Substitutions in a minibinder against a GIY-YIG domain-containing protein

The target was a GIY-YIG domain-containing protein from a Marinilabiliales bacterium: MKTMYVYILQCNDSTYYTGVTNDIERRLAEHSSGVNKTCYTYKRRPVKLLFFESYSDAVIAIEYEKKIKRWSRRKKEALIKGEYESLPKLSKKHFKS

The starting design was a 63-residue minibinder: QELSEEEKEQIIRQLYDIAKRRLRRLGLKKKSSKRRLRKVYKKARKKGDIKLMIKYVQEIRNQ

Predicted starting complex, target first:
């Protein structure tokens, strides 16, 4: 399968959730409906989509999701706003599909 | 699994906001770019078409 999406949600408690999926519409529906009671977002609904980017290489997308998920709140906010100059050098490669 | 019409509208608005930030960041302040975004948004909202908005947001990066 081809296209992967890395995305960032803002939870009701103002924390951020980072994820990766091959079907972003379905994944957003799952977060909203609360289908997975063990997911971080379940108790923190409603959630709001703030960022996504598509990738043609699943290995790269998964690797980048793992890195972005560990970023500080400030780095995630810079990514959401498109302020890439304050981010680690990986930003351009991550967001060119 | 199924999104309500209200939830679809909220997601479509969130995608519209992402597209607006991308146009601004890329320096695409042309009236034609903003007009096209508004047209796509209105169409997607009327139809509840999240996929249309996802495609358009992706295309901004590829233009």
């Amino acid at each position: 399968m081809k296209t992967m999406y890395v995305y960032i949600l803002q939870c009701n408690d103002s924390t951020y959730y980072t994820g990766v999926t091959n079907d972003i519409e379905r994944r957003l529906a799952e977060h909203s409906s609360g289908v997975n009671k063990t997911c971080y977002t379940y108790k923190r609904r409603p959630v709001k989509l703030l960022f996504f980017e598509s990738y043609s290489d699943a290995v790269i997308a998964i690797e980048y999701e793992k890195k972005i998920k560990r970023w500080s709140r400030r780095k995630k906010e810079a990514l959401i706003k498109g302020e890439y100059e304050s981010l680690p050098k990986l930003s351009k490669k991550h967001f060119k599909s | 699994q199924e999104l309500s019409e209200e939830e679809k509208e909220q997601i479509i608005r969130q995608l519209y906001d992402i597209a607006k930030r991308r146009l601004r960041r890329l320096g695409l302040k042309k009236k034609s770019s903003k007009r096209r975004l508004r047209k796509v948004y209105k169409k997607a909202r009327k139809k509840g078409d999240i996929k249309l908005m996802i495609k358009y947001v992706q295309e901004i990066r590829n233009q």

The site combined target strand residues, including Tyr5 and Lys48 through Ser54, with a helix bearing Ile24, Glu25, Leu28 and Ala29. The binder met this surface with its first and third helices and its N-terminal loop. All structures and binding outcomes described here were computed, and none was measured. Each step was made on, and compared with, the best design so far.

The first step, E7S, shortened a glutamate in the binder's first helix that grazed target Ser32. Predicted affinity was essentially unchanged, and the substitution was not kept. Ser7 had no lasting contact with the target, suggesting that the original one contributed little.

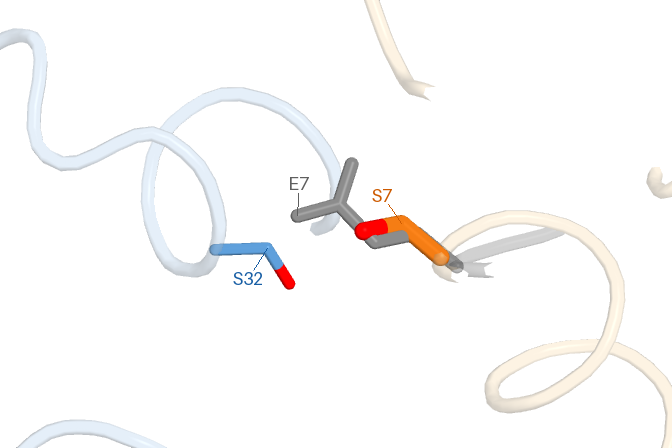
E7S near target Ser32, with the old side chain in gray, the new one in orange and the target in blue. In every panel, a dashed line is a polar contact in that particular model; some don't hold up in repeat predictions, and the text doesn't count them.

Q14M replaced a binder glutamine that lay against target Lys48 and hydrogen-bonded to the backbone of Leu49. Predicted affinity fell sharply, and Gln14 was retained. The variant could not be placed reliably on the target. Methionine has a similar length but lacks the amide, so the missing hydrogen bond was a likely cause.

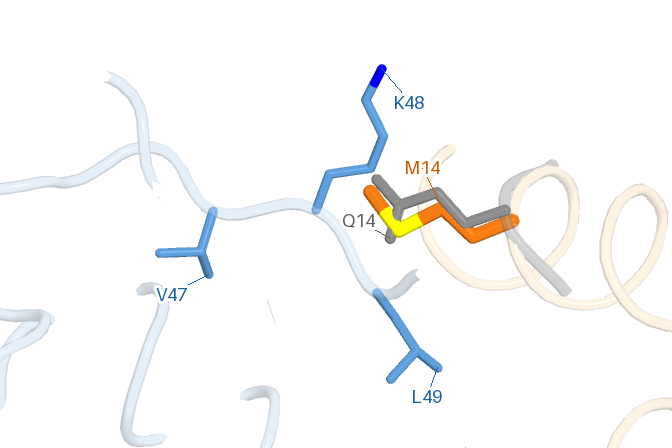
Q14M with target Val47, Lys48 and Leu49.

I18T changed a first-helix isoleucine that rested on target Leu49, Leu50 and Phe51. The variant was expected to be a much weaker binder and was dropped. No dependable binding mode emerged, probably because the smaller, more polar threonine covered this hydrophobic stretch of strand poorly.

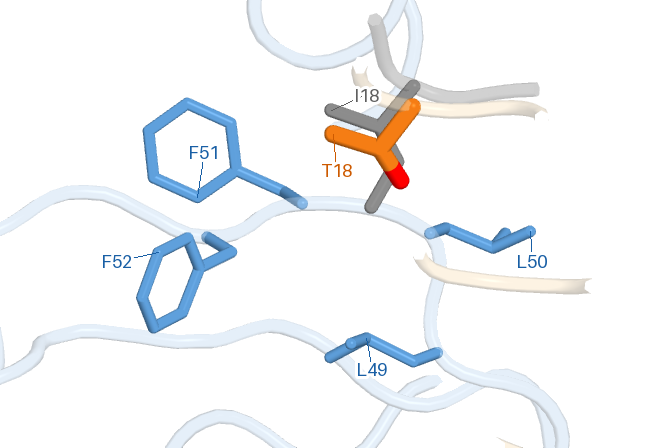
I18T with target Leu49, Leu50, Phe51 and Phe52.

The next step combined L15Q and R25I in the first helix. Binder Leu15 had touched target Leu49 and Phe52, and Arg25 had touched target Gly82. The result was a large predicted loss, and neither substitution was kept. The bound arrangement was uncertain. Placing a polar amide against hydrophobic residues was a plausible cause, although the two substitutions were not separated.

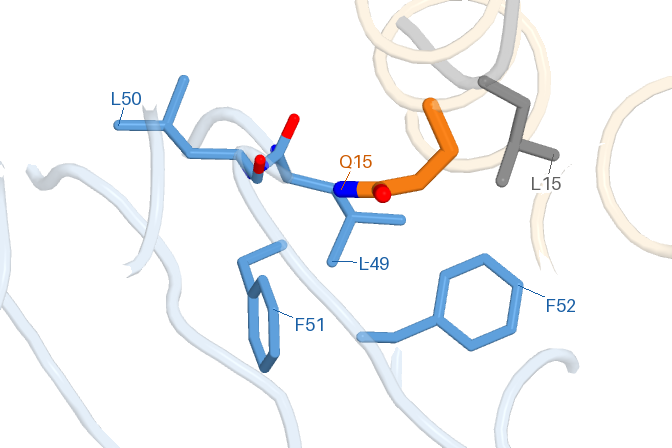
L15Q, overlaid on the earlier design's pose, with target Leu49 through Phe52.

R61E reversed the charge of a third-helix arginine that had no persistent contact with the target. Predicted affinity stayed about level, so the starting design remained the best so far. Glu61 lay near the similarly charged target Glu53 without evident cost, perhaps because solvent screened the repulsion.

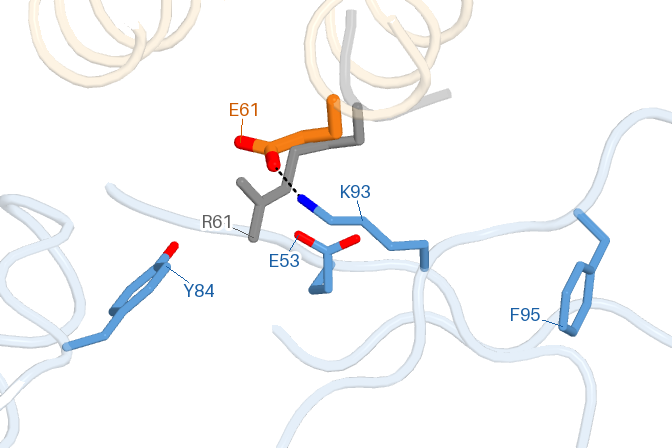
R61E with target Glu53, Tyr84, Lys93 and Phe95.

Q58H and R61I were then made together in the third helix. Binder Gln58 had lain against target Tyr5 and Phe52 and hydrogen-bonded to Ser54, while Arg61 had no regular partner. The pair was predicted to destabilize the complex and was discarded. His58 hydrogen-bonded to target Tyr5, and Ile61 touched target Phe52, Glu53 and Ser54. Elsewhere, target Phe52 gained contact with binder Ile18 but lost it with Arg22 and Ile54, and binder Asn62 bonded to target Ser54. The rearrangement around Phe52 may have been costly, but neither substitution could be singled out.

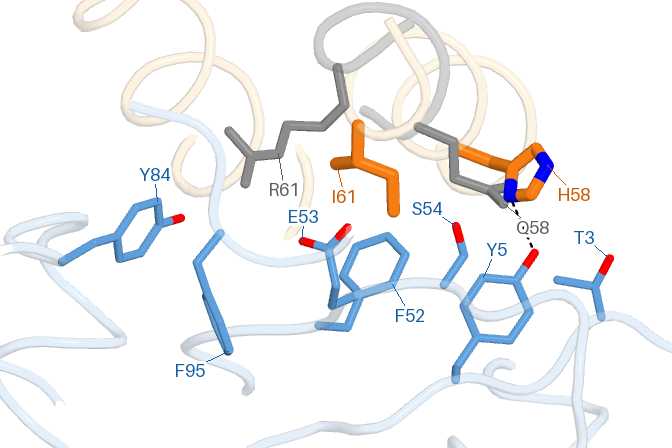
Q58H and R61I with target residues including Tyr5, Phe52, Glu53 and Ser54.

Q1P altered the binder's first residue, which had only brushed target Ala29 and Ser33. Predicted affinity rose, and this variant became the best design so far. Pro1 sat against target Ala29, Glu30, Ser33 and Val35. Binder Glu7 also gained a hydrogen bond to target Ser32, and Arg61 reached target Glu53. The compact, rigid ring probably helped seat the terminus against the end of the target helix.

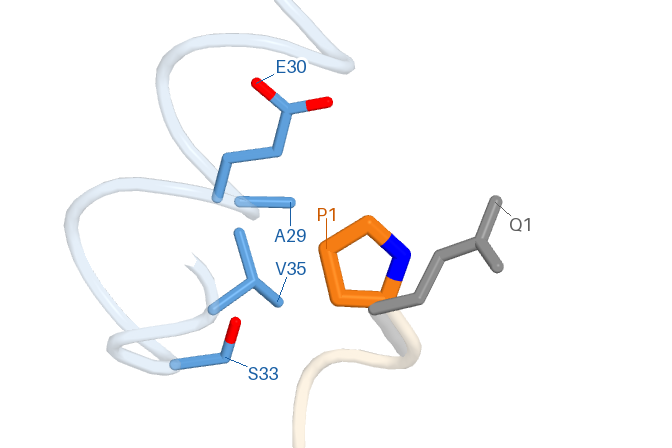
Q1P with target Ala29, Glu30, Ser33 and Val35.

L3F enlarged a binder loop residue that touched target Ala29. There was no appreciable predicted change, and Leu3 stayed. Phe3 spread across target Glu25, Leu28 and Ala29, and binder Asn62 met target Tyr84, so a broader contact surface was apparently not sufficient for a gain.

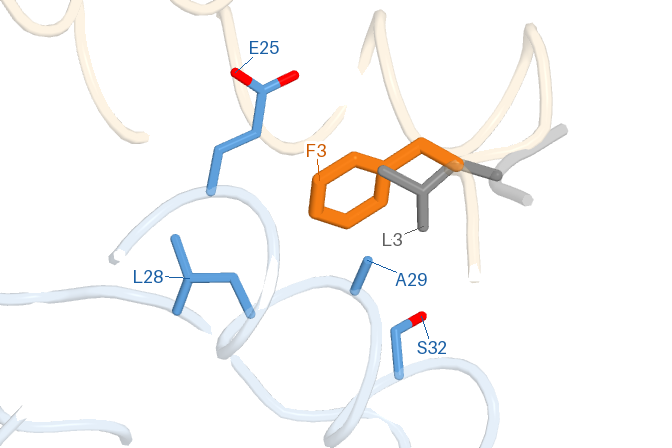
L3F with target Glu25, Leu28, Ala29 and Ser32.

K51R exchanged a third-helix lysine that was then in marginal contact with target Glu25. The variant was expected to bind about equally well and was not adopted. Arg51 formed salt bridges with target Asp23 and Glu25, and binder Arg25 paired with target Glu85. Surface ion pairs often barely repay the cost of displacing water, which may have applied here.

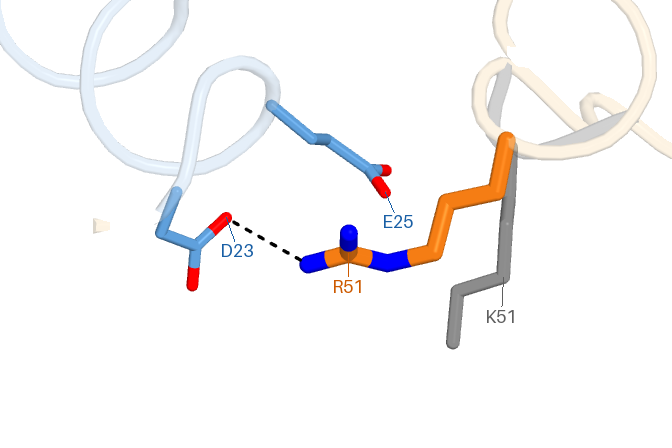
K51R with target Asp23 and Glu25.

R22K and R25A replaced two arginines in the first helix. Binder Arg22 had formed a salt bridge with target Glu53 and a hydrogen bond to the Phe52 backbone, while Arg25 lay on target Gly82. The pair gave a predicted gain and was carried forward. Lys22 kept the salt bridge without the backbone bond, Ala25 still touched Gly82, and binder Gln58 gained a hydrogen bond to target Tyr5. Alanine may have made its contact without the cost of ordering a long side chain, but the contacts did not establish which substitution helped.

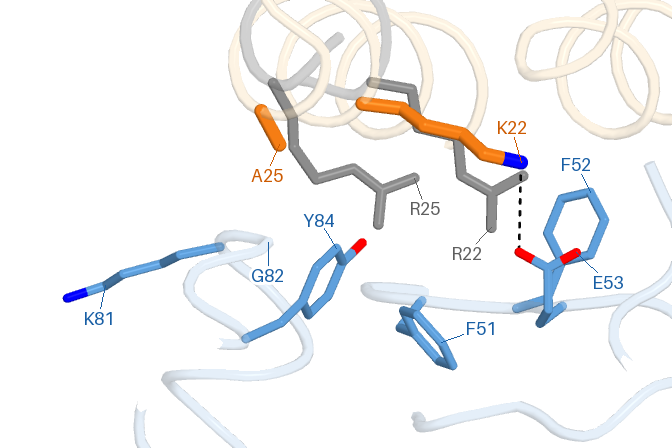
R22K and R25A with target residues including Phe52, Glu53 and Gly82.

The following step paired K34L with Q58L. Binder Lys34, in the second helix, had no stable target contact, whereas Gln58 hydrogen-bonded to target Tyr5 and touched Ser54. Predicted affinity held steady, and neither was kept. Leu34 likewise did not engage the target, and Leu58 lay against target Phe52, Glu53 and Ser54. Binder Ile18 shifted from target Phe51 to Phe52, and Leu15 lost target Leu49. New nonpolar contact may have offset what was lost.

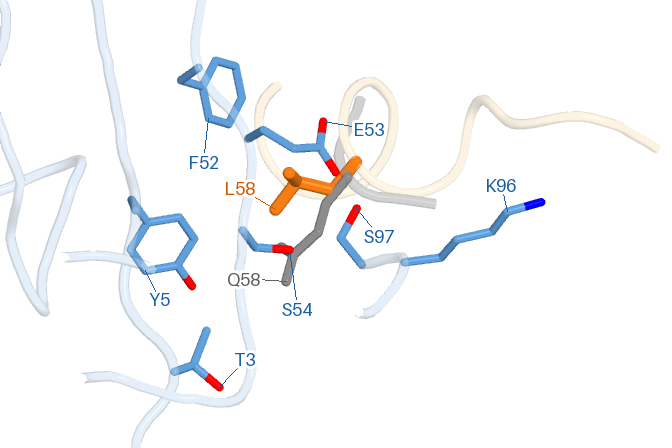
Q58L with target residues including Tyr5, Phe52, Glu53 and Ser54.

S4T and I50V changed a binder loop serine with no regular partner and a third-helix isoleucine that rested on target Glu25. The predicted effect was neutral, and both were set aside. Thr4 remained unengaged and Val50 still reached Glu25, as did binder Leu3, while Glu7 lost its bond to target Ser32. Both positions appeared to tolerate conservative changes.

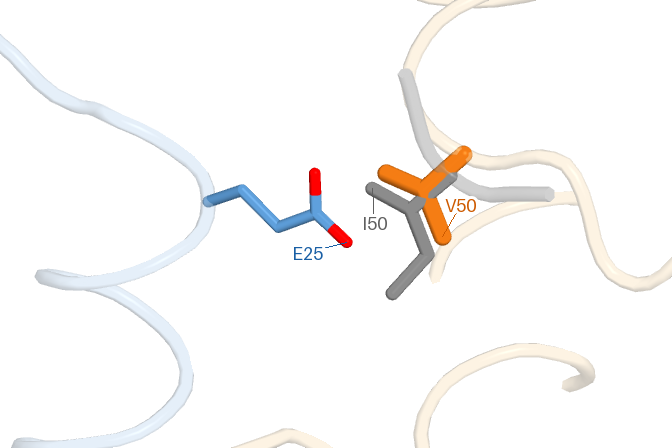
I50V with target Glu25.

L26K and Q58R came next. Binder Leu26, in the first helix, made no sustained target contact, and Gln58 still engaged target Tyr5 and Ser54. The pair was predicted to stabilize the complex, giving a new best design so far. Lys26 found no partner, but Arg58 lay along target Tyr5, Phe52 and Ser54 and hydrogen-bonded to Ser54. Binder Lys22 and Arg61 gained bonds to the backbones of target Phe52 and Ser54, respectively, and the contact of Lys51 with target Glu25 became a salt bridge. Arginine can cover aromatic rings while donating hydrogen bonds, which made Q58R a plausible contributor, although it was not tested alone.

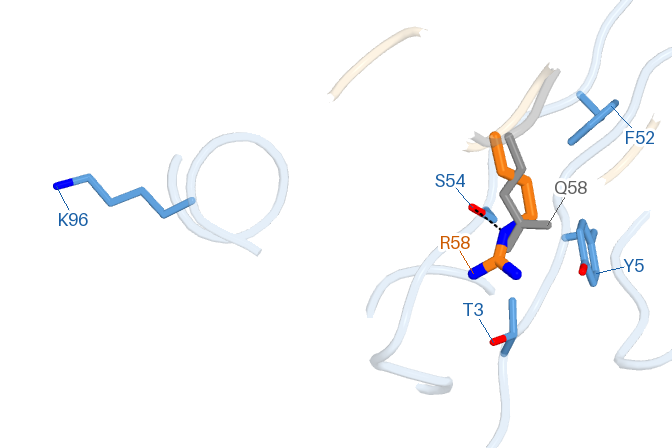
Q58R with target residues including Tyr5, Phe52 and Ser54.

P1L was then combined with R61K. Binder Pro1 had touched target Ala29, Glu30, Ser33 and Val35, and Arg61 by now had a salt bridge to target Glu53 and hydrogen bonds to Ser54. Predicted affinity fell, and the pair was rejected. Leu1 retained only Ala29 and Glu30, Lys61 scarcely reached Glu53, and binder Ile54 lost target Phe52. Either the looser terminus or the loss of arginine's polar contacts could have been responsible.

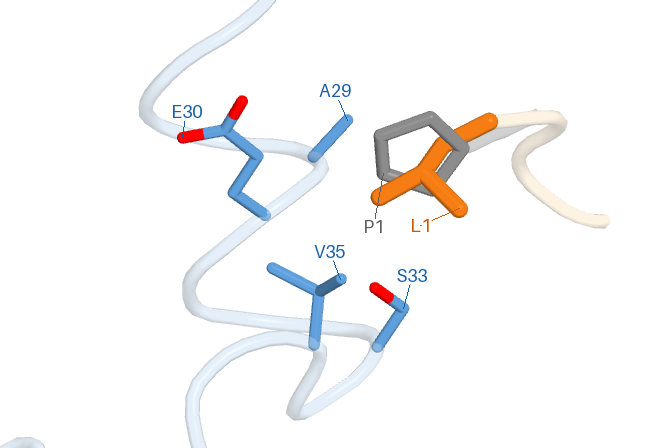
P1L with target Ala29, Glu30, Ser33 and Val35.

P1I changed only that proline, at its seat on the target helix and adjoining loop. The variant was expected to be a weaker binder, so Pro1 stayed. Ile1 touched only target Val35, and binder Glu7 lost its hydrogen bond to target Ser32. This suggested that the shape of proline mattered more than hydrophobicity alone.

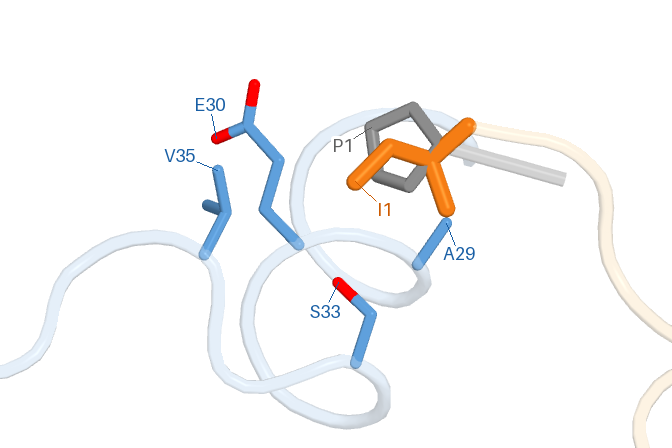
P1I with target Ala29, Glu30, Ser33 and Val35.

I18T and I54T put threonine into both interface helices. Binder Ile18 had covered target Leu49, Leu50 and Phe51, and Ile54 had covered target Tyr5, Ile24 and Phe52. A large predicted loss followed, and both isoleucines were retained. No well-defined complex was obtained. Because I18T alone had already caused such a loss, the effect of I54T could not be judged.

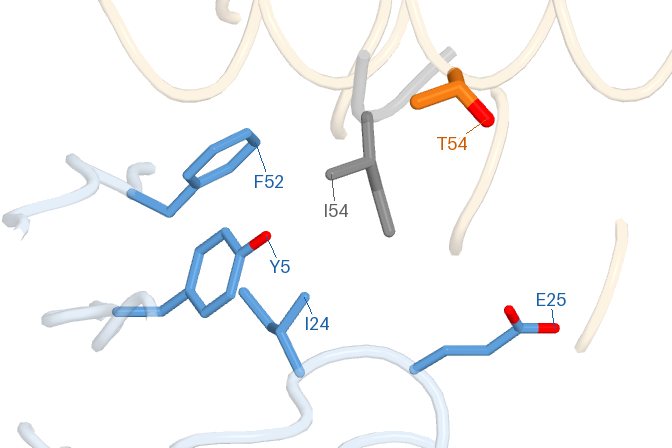
I54T, overlaid on the earlier design's pose, with target Tyr5, Ile24, Glu25 and Phe52.

L15H and R21K were made together in the first helix. Binder Leu15 had contacted target Leu49 and Phe52, while Arg21 lay against target Ile80 and hydrogen-bonded to the backbones of Leu50 and Ile80. The pair was predicted to destabilize the complex severely and was dropped. The variant's position on the target was unresolved. Histidine, like glutamine earlier, brought polarity to a hydrophobic patch, and lysine may have been unable to bridge the backbone groups, so either could have contributed.

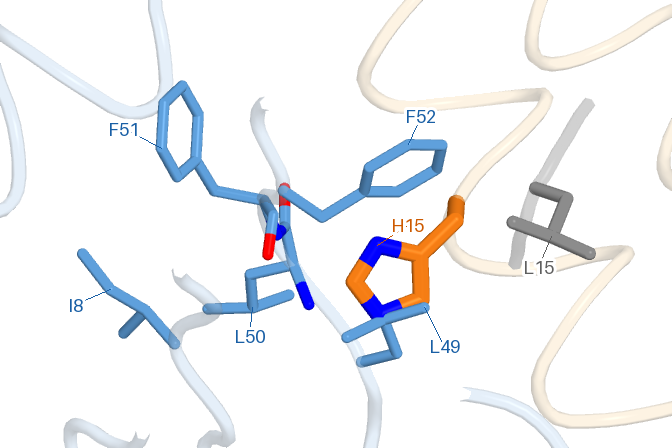
L15H, overlaid on the earlier design's pose, with target Ile8 and Leu49 through Phe52.

The best design overall carried Q1P, R22K, R25A, L26K and Q58R. It was expected to be a much stronger binder than the starting design, and its interface was modelled with confidence.

Its sequence was: PELSEEEKEQIIRQLYDIAKRKLRAKGLKKKSSKRRLRKVYKKARKKGDIKLMIKYVREIRNQ

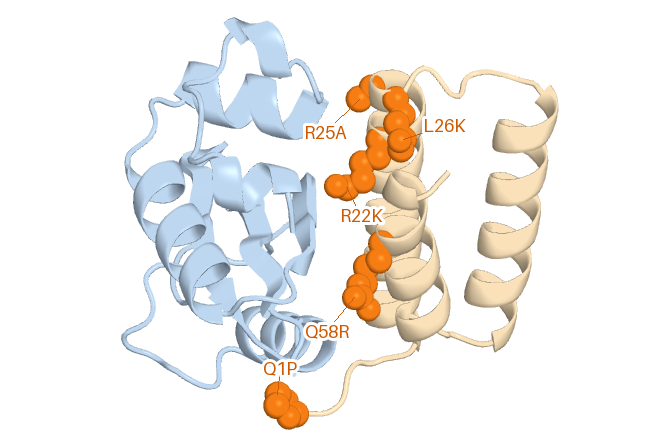
The final complex, with the target in pale blue, the binder in pale orange and the side chains that differ from the start as orange spheres.

Taken together, the predictions favored a binder that covered the target's Leu49 to Phe52 strand with hydrophobic side chains and hydrogen-bonded to its backbone. The clearest evidence was for isoleucine at binder position 18 and the glutamine amide at 14. Binder Leu15, Ile54 and the backbone-bridging Arg21 also sat in this core, although they were changed only in pairs, and Ile11 and Val57 supplied nonpolar contacts that were not varied. Around the core, the predictions favored proline at position 1 against the target helix, lysine at 22 near target Glu53 together with alanine at 25 over target Gly82, and arginine at 58, introduced with Lys26, across target Tyr5, Phe52 and Ser54. In that setting, binder Arg61 added polar contacts with target Glu53 and Ser54.

The predictions disfavored methionine at binder position 14, variants with polar residues at 15 or 18, and variants with branched aliphatic residues in place of Pro1. A larger side chain at position 3 and extra salt bridges at 51 added contacts without a predicted gain.